Engineer: Which surface does the binder cover on our target, a (2Fe-2S) ferredoxin domain-containing protein from Bacillota?

The target sequence is: MLVIKVCVGSSCHLRGAYGVINKIKDLLAKKELEGKVKLEACFCQNNCHEAVNITVGDEVVSGVTPDNVVQRLAVYLQEIE

The starting antibody Fv is: VH: EVQLQQSGAELVKAGASVKLSCPASGLSSTYLRIHWVKQRPEQGLEWIGRIYAGFGVKKFDPKFQGKATITADTSSNTAYLQLSSLTSEDTAVYYCARLSNLAFAYWGQGTTLTVSS VL: DIQMTQSSSSFSVSLGDRVTITCKATEDVNNLLAWYQQKPGSAPRLLISGASTLQTGVPSRFSGSGSGKDYTLSITSLQTEDVATYYCQQVRLEPLTFGGGTKLEIK

Co-folded model of the target and the binder:
């Protein structure tokens, strides 16, 4: 089971984080990966970033937005398709 | 912090096989994802393939199909590259690397393989 | 497969120069492109991820730009320690292919 964590840092990032979460949920449903991938939210300390950080397993992917998340995840998801 | 400490240099006769190791630290065995890269003397970098040990899946560049085998041992958190039927074309430095934030941020120091006739 | 081309295999450069290294993909790589520096006897060092994101510890004289199929690494005010071989790599689609490399040499 691959765990993707979306960091919901300070309140200034919450709106972007929910957009990212929704895009990931839609992507996982479209690719039929919901049995292989678990999507979680977490609160990360020292995260006053302009964009969302996510963790794919134990690797950080930074600078994630609703507009780029599909592209940013593609290399990781092709590993398990 | 992720660290990749590769095995030492190898001198091996043509026709034999060799198995190179890449012990990893600073990551869980569940997410052991390791890529291998070849560099012949005075040449560029070639992506060989990768393993995702947690899902037991591998992928290779087609030109390495049949030459390279990539395996992992999750109990020792180690990835392996095995090369078969060695020729002078296999003389190279072999790197293991880990993708992080969509780039190879972590590299082993490289293992030099010399194939003698 | 996506092929990566660096049109120049080497440049003769002088200290203080502005150097531009280009990289072209056969397909759109959607800014999923990395730049590496390699010195003899050492593993490659990551300089740029995501086409333009400078890695921690990399001097600000390095910058990356480009989009689609065409990408550029720029070095302003070249230093002696910048003499190395530079590689681009696409990370959009496996096989994760590299460019052929561009070697900087002092003239």

Analyst: It covers the helical C-terminal end, a neighbouring acidic loop and strand, and the N-terminus. Nothing here has been made or tested; structures and binding outcomes alike are computed. Numbering is sequential along each chain. Binder residues are marked heavy or light, and all others are the target's. Each design modifies the template, meaning the best design so far.

Engineer: Is there any binding penalty from heavy Phe55 to Met?

Analyst: None is predicted, and no bonus either. In CDR-H2, methionine keeps the ring's contacts with target Met1, Leu2 and Ile80, losing only Lys36. Another hydrophobic side chain apparently serves, but the template keeps phenylalanine.

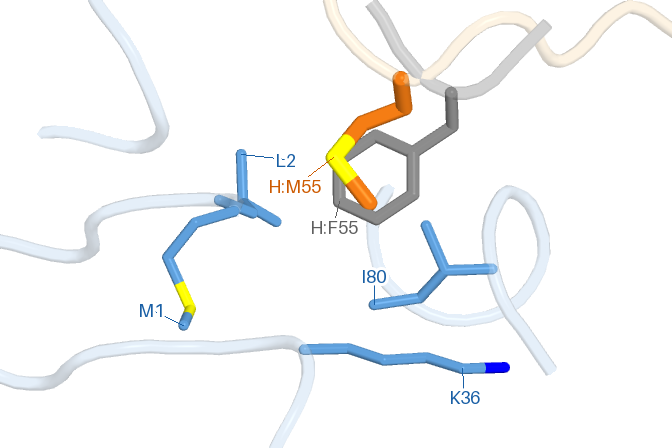
Heavy Phe55 to Met, with the old side chain gray, the new one orange, and target Met1, Leu2, Lys36 and Ile80 blue. Here and below, any dashes link polar atoms that lie close in one sampled model; the discussion ignores those that don't recur across predictions.

Engineer: Does light Val91 to Phe push affinity up or down?

Analyst: Neither direction, the predictions suggest, so valine stays. Both side chains only graze target Val75 from CDR-L3, so the extra bulk finds no new packing. Elsewhere, heavy Ser28 loses its backbone hydrogen bond to Asp58.

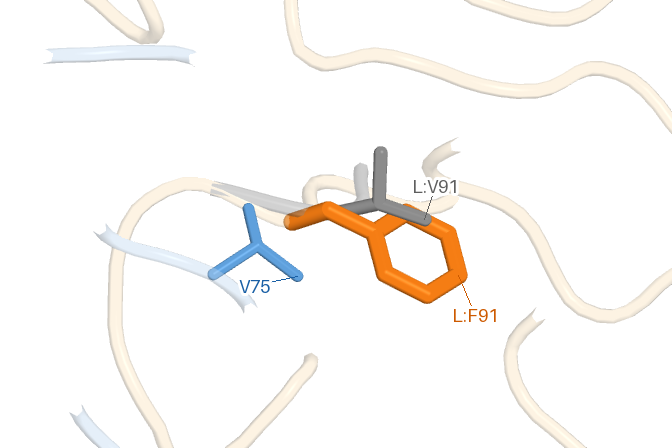
Light Val91 to Phe, beside target Val75.

Engineer: Is heavy Asn101 to Tyr worth pursuing for binding?

Analyst: Yes, it is predicted to bind better and becomes the template. This CDR-H3 position trades hydrogen bonds with target Val60 and Ser62 for one from its backbone to Tyr76. Heavy His35 gains a hydrogen bond to Glu79, and heavy Arg50 bonds to the backbone of Gln78 and Glu79. The benefit may come from the interface settling differently, more than from the ring itself.

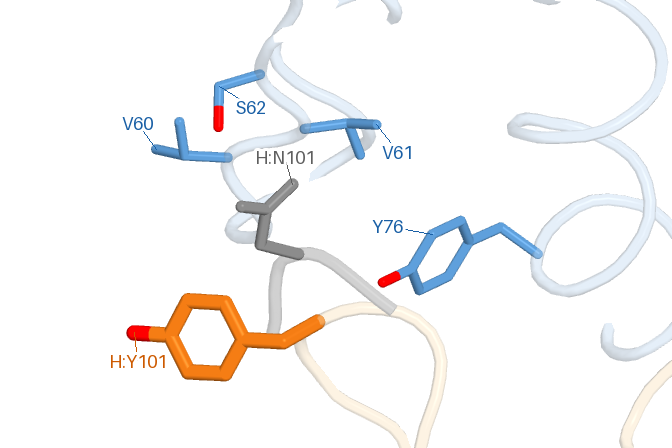
Heavy Asn101 to Tyr, with target Val60, Val61, Ser62 and Tyr76.

Engineer: How do heavy Tyr31 to Gln and heavy Phe55 to Lys together alter recognition?

Analyst: Predicted recognition worsens sharply, and both are dropped. In the template, the CDR-H1 tyrosine rests against target Gly57 and Asp58, while the phenylalanine covers Met1, Leu2, Lys36 and Ile80. The variant cannot be placed reliably, so its contacts are unknown. Losing aromatic packing and putting a positive charge near Lys36 are plausible causes, but neither mutation can be singled out.

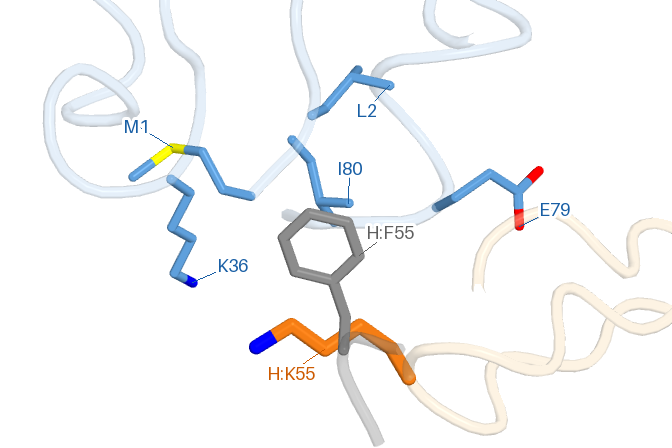
Heavy Phe55 to Lys, with target Met1, Leu2, Lys36, Glu79 and Ile80.

Engineer: Does heavy Ser100 to His carry a binding penalty?

Analyst: Yes, a large predicted one, so serine stays. Its hydrogen bond from CDR-H3 to target Glu59 gives way to simple packing. Heavy Arg50 also loses its bond to Glu81, light Asn30 its bond to Gln71, and light Val91 its packing against Val75. The larger ring may shift the whole binder.

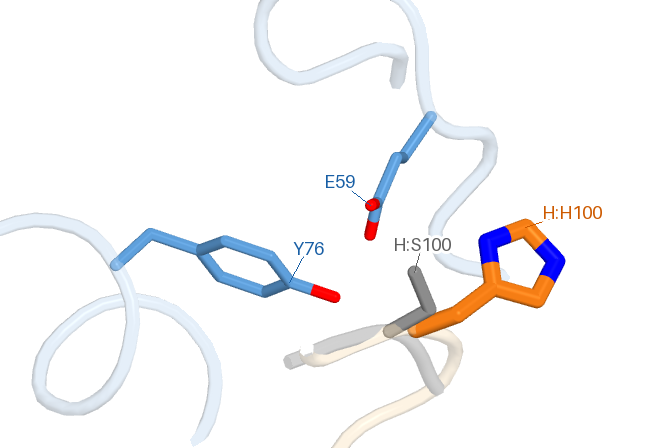
Heavy Ser100 to His, near target Glu59 and Tyr76.

Engineer: What is your view of light Val91 to Leu with light Glu94 to Gln: affinity up or down?

Analyst: Up, by prediction, and both CDR-L3 mutations enter the template. Light position 91 exchanges packing against target Val75 for a backbone hydrogen bond to Gln78. The glutamate bonds to Gln78 through its own backbone, whereas glutamine bonds to both the backbone and side chain of Gln78, keeping the packing. Removing a negative charge near an acidic surface may also help, though the credit belongs to the pair.

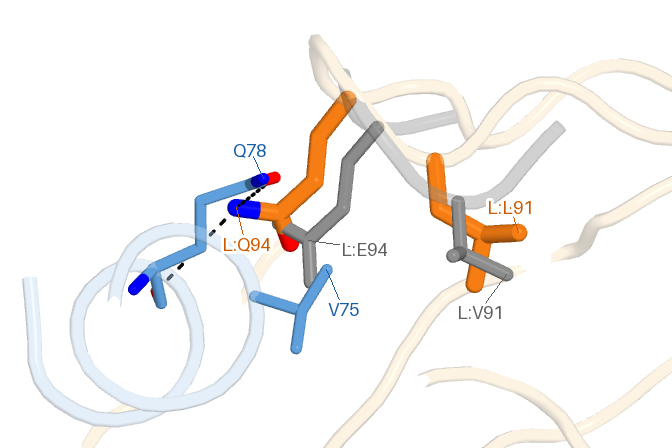
Light Glu94 to Gln and light Val91 to Leu, with target Val75 and Gln78.

Engineer: Is a design with heavy Val57 to Ser and heavy Ser100 to His worth pursuing?

Analyst: No, it is expected to bind worse, and the template stands. In CDR-H2, the new serine keeps valine's contact with target Ile80 and adds hydrogen bonds to the backbone of Glu79 and Glu81. Histidine preserves the bond to Glu59, but heavy Leu102 loses its backbone bond to Tyr76. Its earlier result makes histidine the likelier cause.

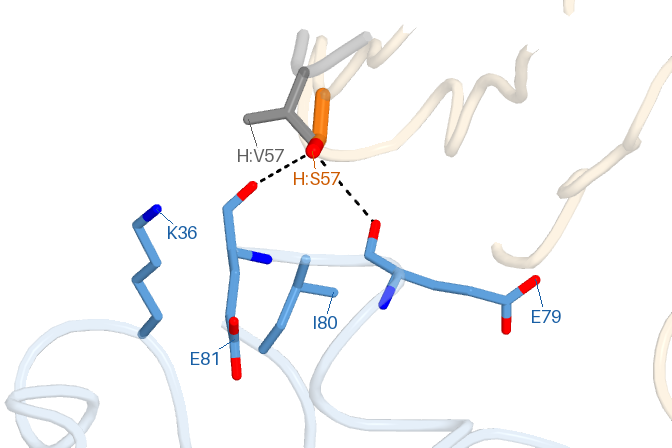
Heavy Val57 to Ser, with target Lys36, Glu79, Ile80 and Glu81.

Engineer: What happens to recognition with heavy Leu27 to Trp and heavy Leu102 to Thr?

Analyst: Modelled recognition is about the same, so neither is kept. In CDR-H1, leucine only brushes target Asp58, and tryptophan merely skims Asp58 and Glu59. In CDR-H3, threonine still lies against Arg72 and picks up Val75, but gives up the packing and backbone bond with Tyr76. Gains and losses may cancel.

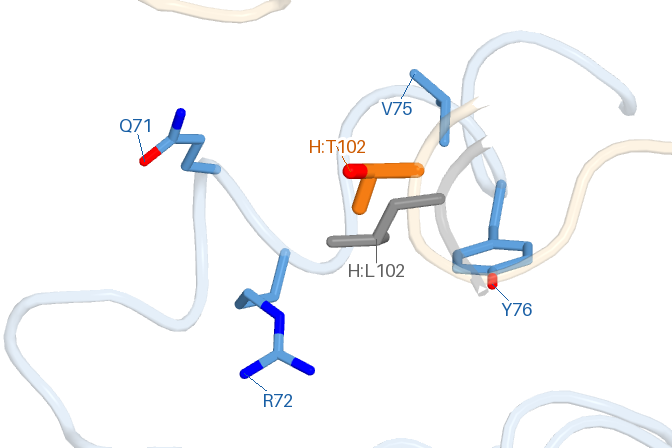
Heavy Leu102 to Thr, with target Gln71, Arg72, Val75 and Tyr76.

Engineer: Any penalty from heavy Ser100 to His alone on the current template?

Analyst: Yes, a penalty is predicted, and serine remains. Histidine keeps the hydrogen bond to target Glu59 and adds packing there, yet heavy Leu102 again loses its bond to Tyr76. Losing the Glu59 bond therefore cannot be the general explanation. More likely, the loop accommodates the ring poorly.

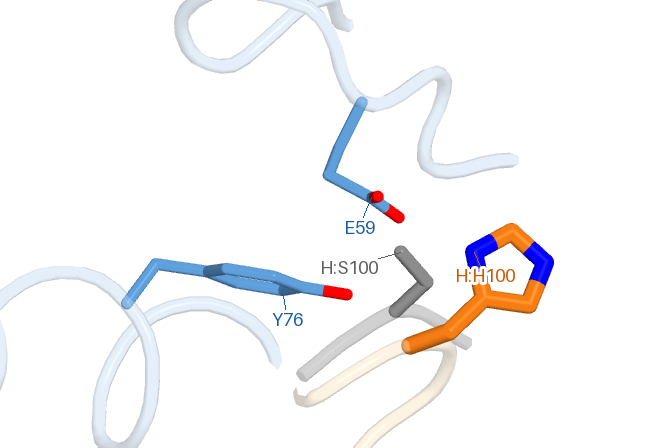
Heavy Ser100 to His, beside target Glu59 and Tyr76.

Engineer: Which way do heavy Leu99 to Val and heavy Tyr101 to Asp move affinity?

Analyst: Upward in the predictions, and both join the template. Valine keeps leucine's contacts with target Val75 and Glu79 while releasing Tyr76. Aspartate retains the backbone bond to Tyr76 and adds a salt bridge to Arg72, a positive spot on a largely acidic surface. Heavy Ser28 also engages Asp58, while heavy Arg33 loses its bridge there. The new charge pair is an appealing explanation, but neither mutation appears alone.

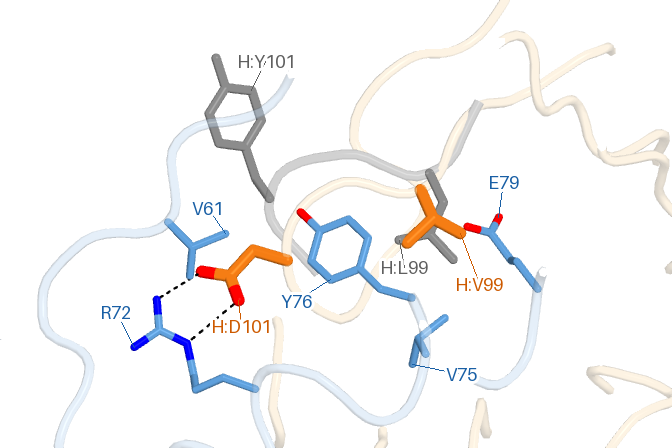
Heavy Leu99 to Val and heavy Tyr101 to Asp, with target Arg72, Val75, Tyr76 and Glu79.

Engineer: Is heavy Tyr52 to Phe with light Gln94 to Glu worth taking further?

Analyst: No, its computed binding is far worse. In CDR-H2, phenylalanine sits against target Glu79 and Ile80 just as tyrosine does. The glutamate, however, loses glutamine's packing with Gln78 and brings a negative charge close to Glu79, while heavy His35 loses its bond to Glu79. Repulsion is a reasonable inference, although the missing hydroxyl could contribute too.

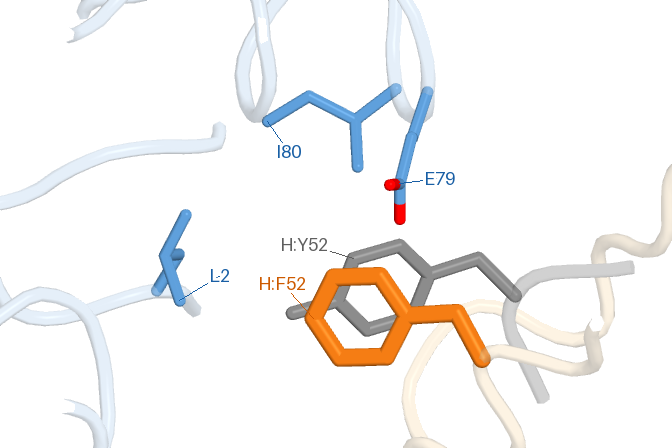
Heavy Tyr52 to Phe, with target Leu2, Glu79 and Ile80.

Engineer: How does light Gln94 to Asn change the way the binder recognises the target?

Analyst: Predicted recognition is essentially unchanged, so glutamine stays. The shorter amide hardly reaches target Gln78, where glutamine packs. Heavy Arg50 takes up contacts with Gln78 while losing bonds to the backbone of Glu79 and Glu81. Neutrality may matter more than reach here.

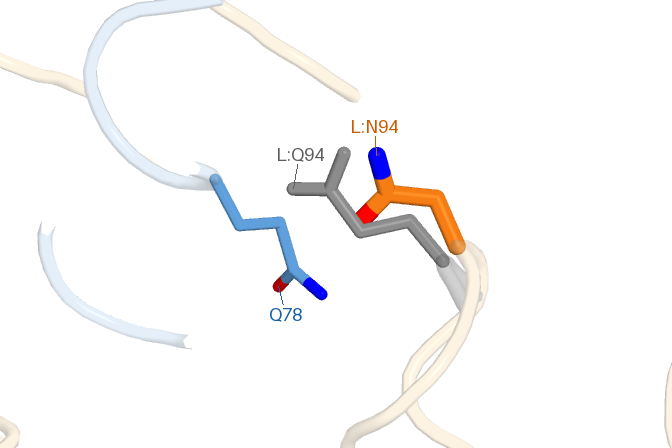
Light Gln94 to Asn, beside target Gln78.

Engineer: Is there a binding cost to heavy Tyr31 to Arg with heavy Ser100 to Gly?

Analyst: Yes, a cost is predicted, and neither is retained. Arginine replaces tyrosine's packing across target Leu2, Gly57 and Asp58 with a hydrogen bond to the Met1 backbone. Glycine lacks the hydroxyl that bonds to Glu59, and heavy Ser28 lets go of Asp58. Either mutation could loosen the hold on this acidic stretch.

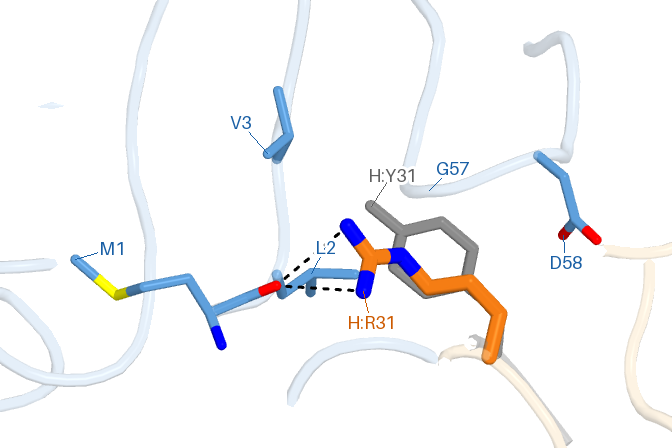
Heavy Tyr31 to Arg, with target Met1, Leu2, Val3, Gly57 and Asp58.

Engineer: Would you expect heavy Val99 to Ala with light Leu32 to Ala to raise or lower affinity?

Analyst: Neither, as modelled, and the template is unchanged. Valine's packing with target Val75 and Glu79 fades to glancing contact. In CDR-L1, leucine meets Gln71 and Ala74, while alanine scarcely reaches Gln71. The contacts do not explain why these losses cost so little.

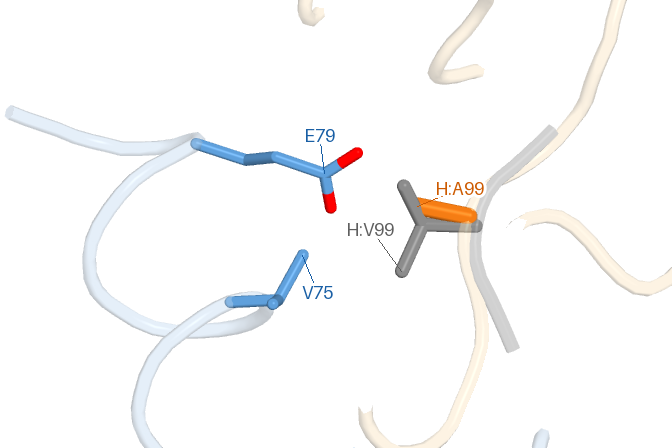
Heavy Val99 to Ala, with target Val75 and Glu79.

Engineer: Does light Arg92 to Lys with light Leu96 to Ile merit pursuing?

Analyst: Not for binding, which is predicted to stay level. Light position 92 bonds to target Gln78 through its backbone, which lysine supplies as well as arginine does. At light position 96, either isomer only grazes Gln78. Neither CDR-L3 mutation is carried forward.

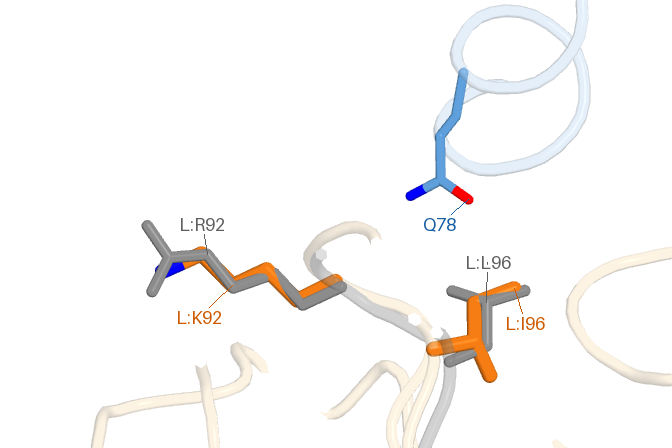
Light Arg92 to Lys and light Leu96 to Ile, near target Gln78.

Engineer: How does heavy Val57 to Thr affect recognition?

Analyst: Computed recognition is much the same, so valine stays. Threonine keeps the packing against target Ile80 and adds hydrogen bonds to the backbone of Glu79 and Ile80. Such bonds may only repay the cost of displacing water from the polar groups.

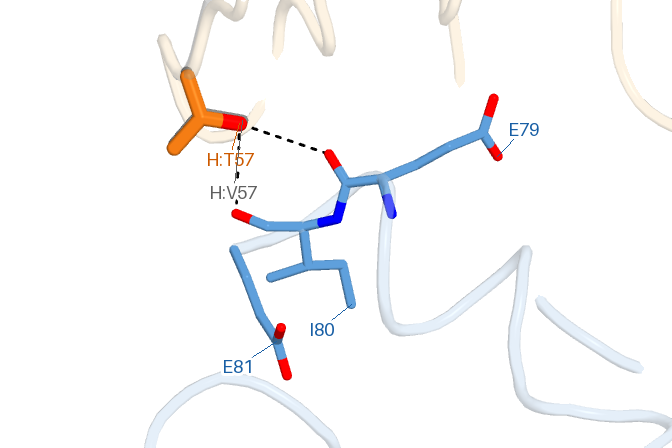
Heavy Val57 to Thr, with target Glu79, Ile80 and Glu81.

Engineer: Any binding penalty from heavy Arg33 to Ile with heavy Tyr52 to Arg?

Analyst: Yes, the predictions show one, and the template stands. Isoleucine in CDR-H1 touches target Glu79 but cannot replace arginine's salt bridges to Glu59 and Glu79. The new arginine keeps tyrosine's contact with Ile80, loses Glu79 and forms no bridge. Heavy Phe55 also slips off Met1 and Leu2. The placement of positive charge seems to matter, though the two effects cannot be separated.

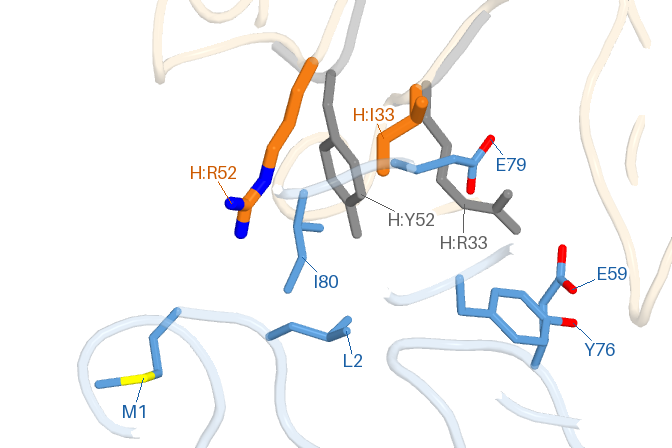
Heavy Tyr52 to Arg and heavy Arg33 to Ile, with target Met1, Leu2, Glu59, Tyr76, Glu79 and Ile80.

Engineer: Which design is best overall?

Analyst: The one carrying heavy Leu99 to Val, heavy Asn101 to Asp by way of tyrosine, light Val91 to Leu and light Glu94 to Gln. It is predicted to bind far better than the start, with a confidently modelled interface.

Its sequence is: VH: EVQLQQSGAELVKAGASVKLSCPASGLSSTYLRIHWVKQRPEQGLEWIGRIYAGFGVKKFDPKFQGKATITADTSSNTAYLQLSSLTSEDTAVYYCARVSDLAFAYWGQGTTLTVSS VL: DIQMTQSSSSFSVSLGDRVTITCKATEDVNNLLAWYQQKPGSAPRLLISGASTLQTGVPSRFSGSGSGKDYTLSITSLQTEDVATYYCQQLRLQPLTFGGGTKLEIK

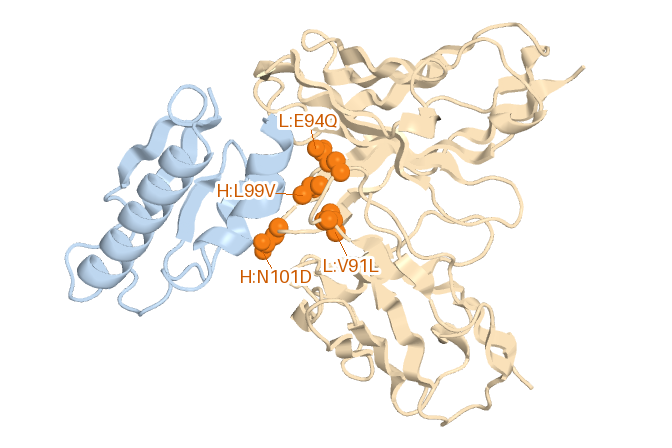
The whole final complex, with the target pale blue, the binder pale orange and the side chains that differ from the start as orange spheres.

Engineer: So what does this target want from a binder?

Analyst: The predictions favor charges matched locally. Heavy Arg33 and heavy Arg98 pair with the acidic group of target Asp58, Glu59 and Glu79, while heavy Asp101 meets Arg72. Heavy His35 and heavy Arg50 hydrogen-bond to the C-terminal end, and a small hydroxyl at heavy Ser100 suits Glu59.

They also favor aromatic packing from heavy Tyr31 and heavy Tyr52, and a large hydrophobic side chain at heavy position 55 over Met1, Leu2 and Ile80. A compact nonpolar residue suffices at heavy position 99. Target Gln78 takes backbone bonds from light positions 91 and 92, with a neutral amide alongside at light position 94.

The clearest thing to avoid is histidine at heavy position 100. Paired mutations also argue, less directly, against an acid at light position 94, removing heavy Arg33, or replacing those aromatic residues with strongly polar or charged ones. Extra bulk at the margins and extra hydrogen bonds from heavy position 57 bring no predicted gain.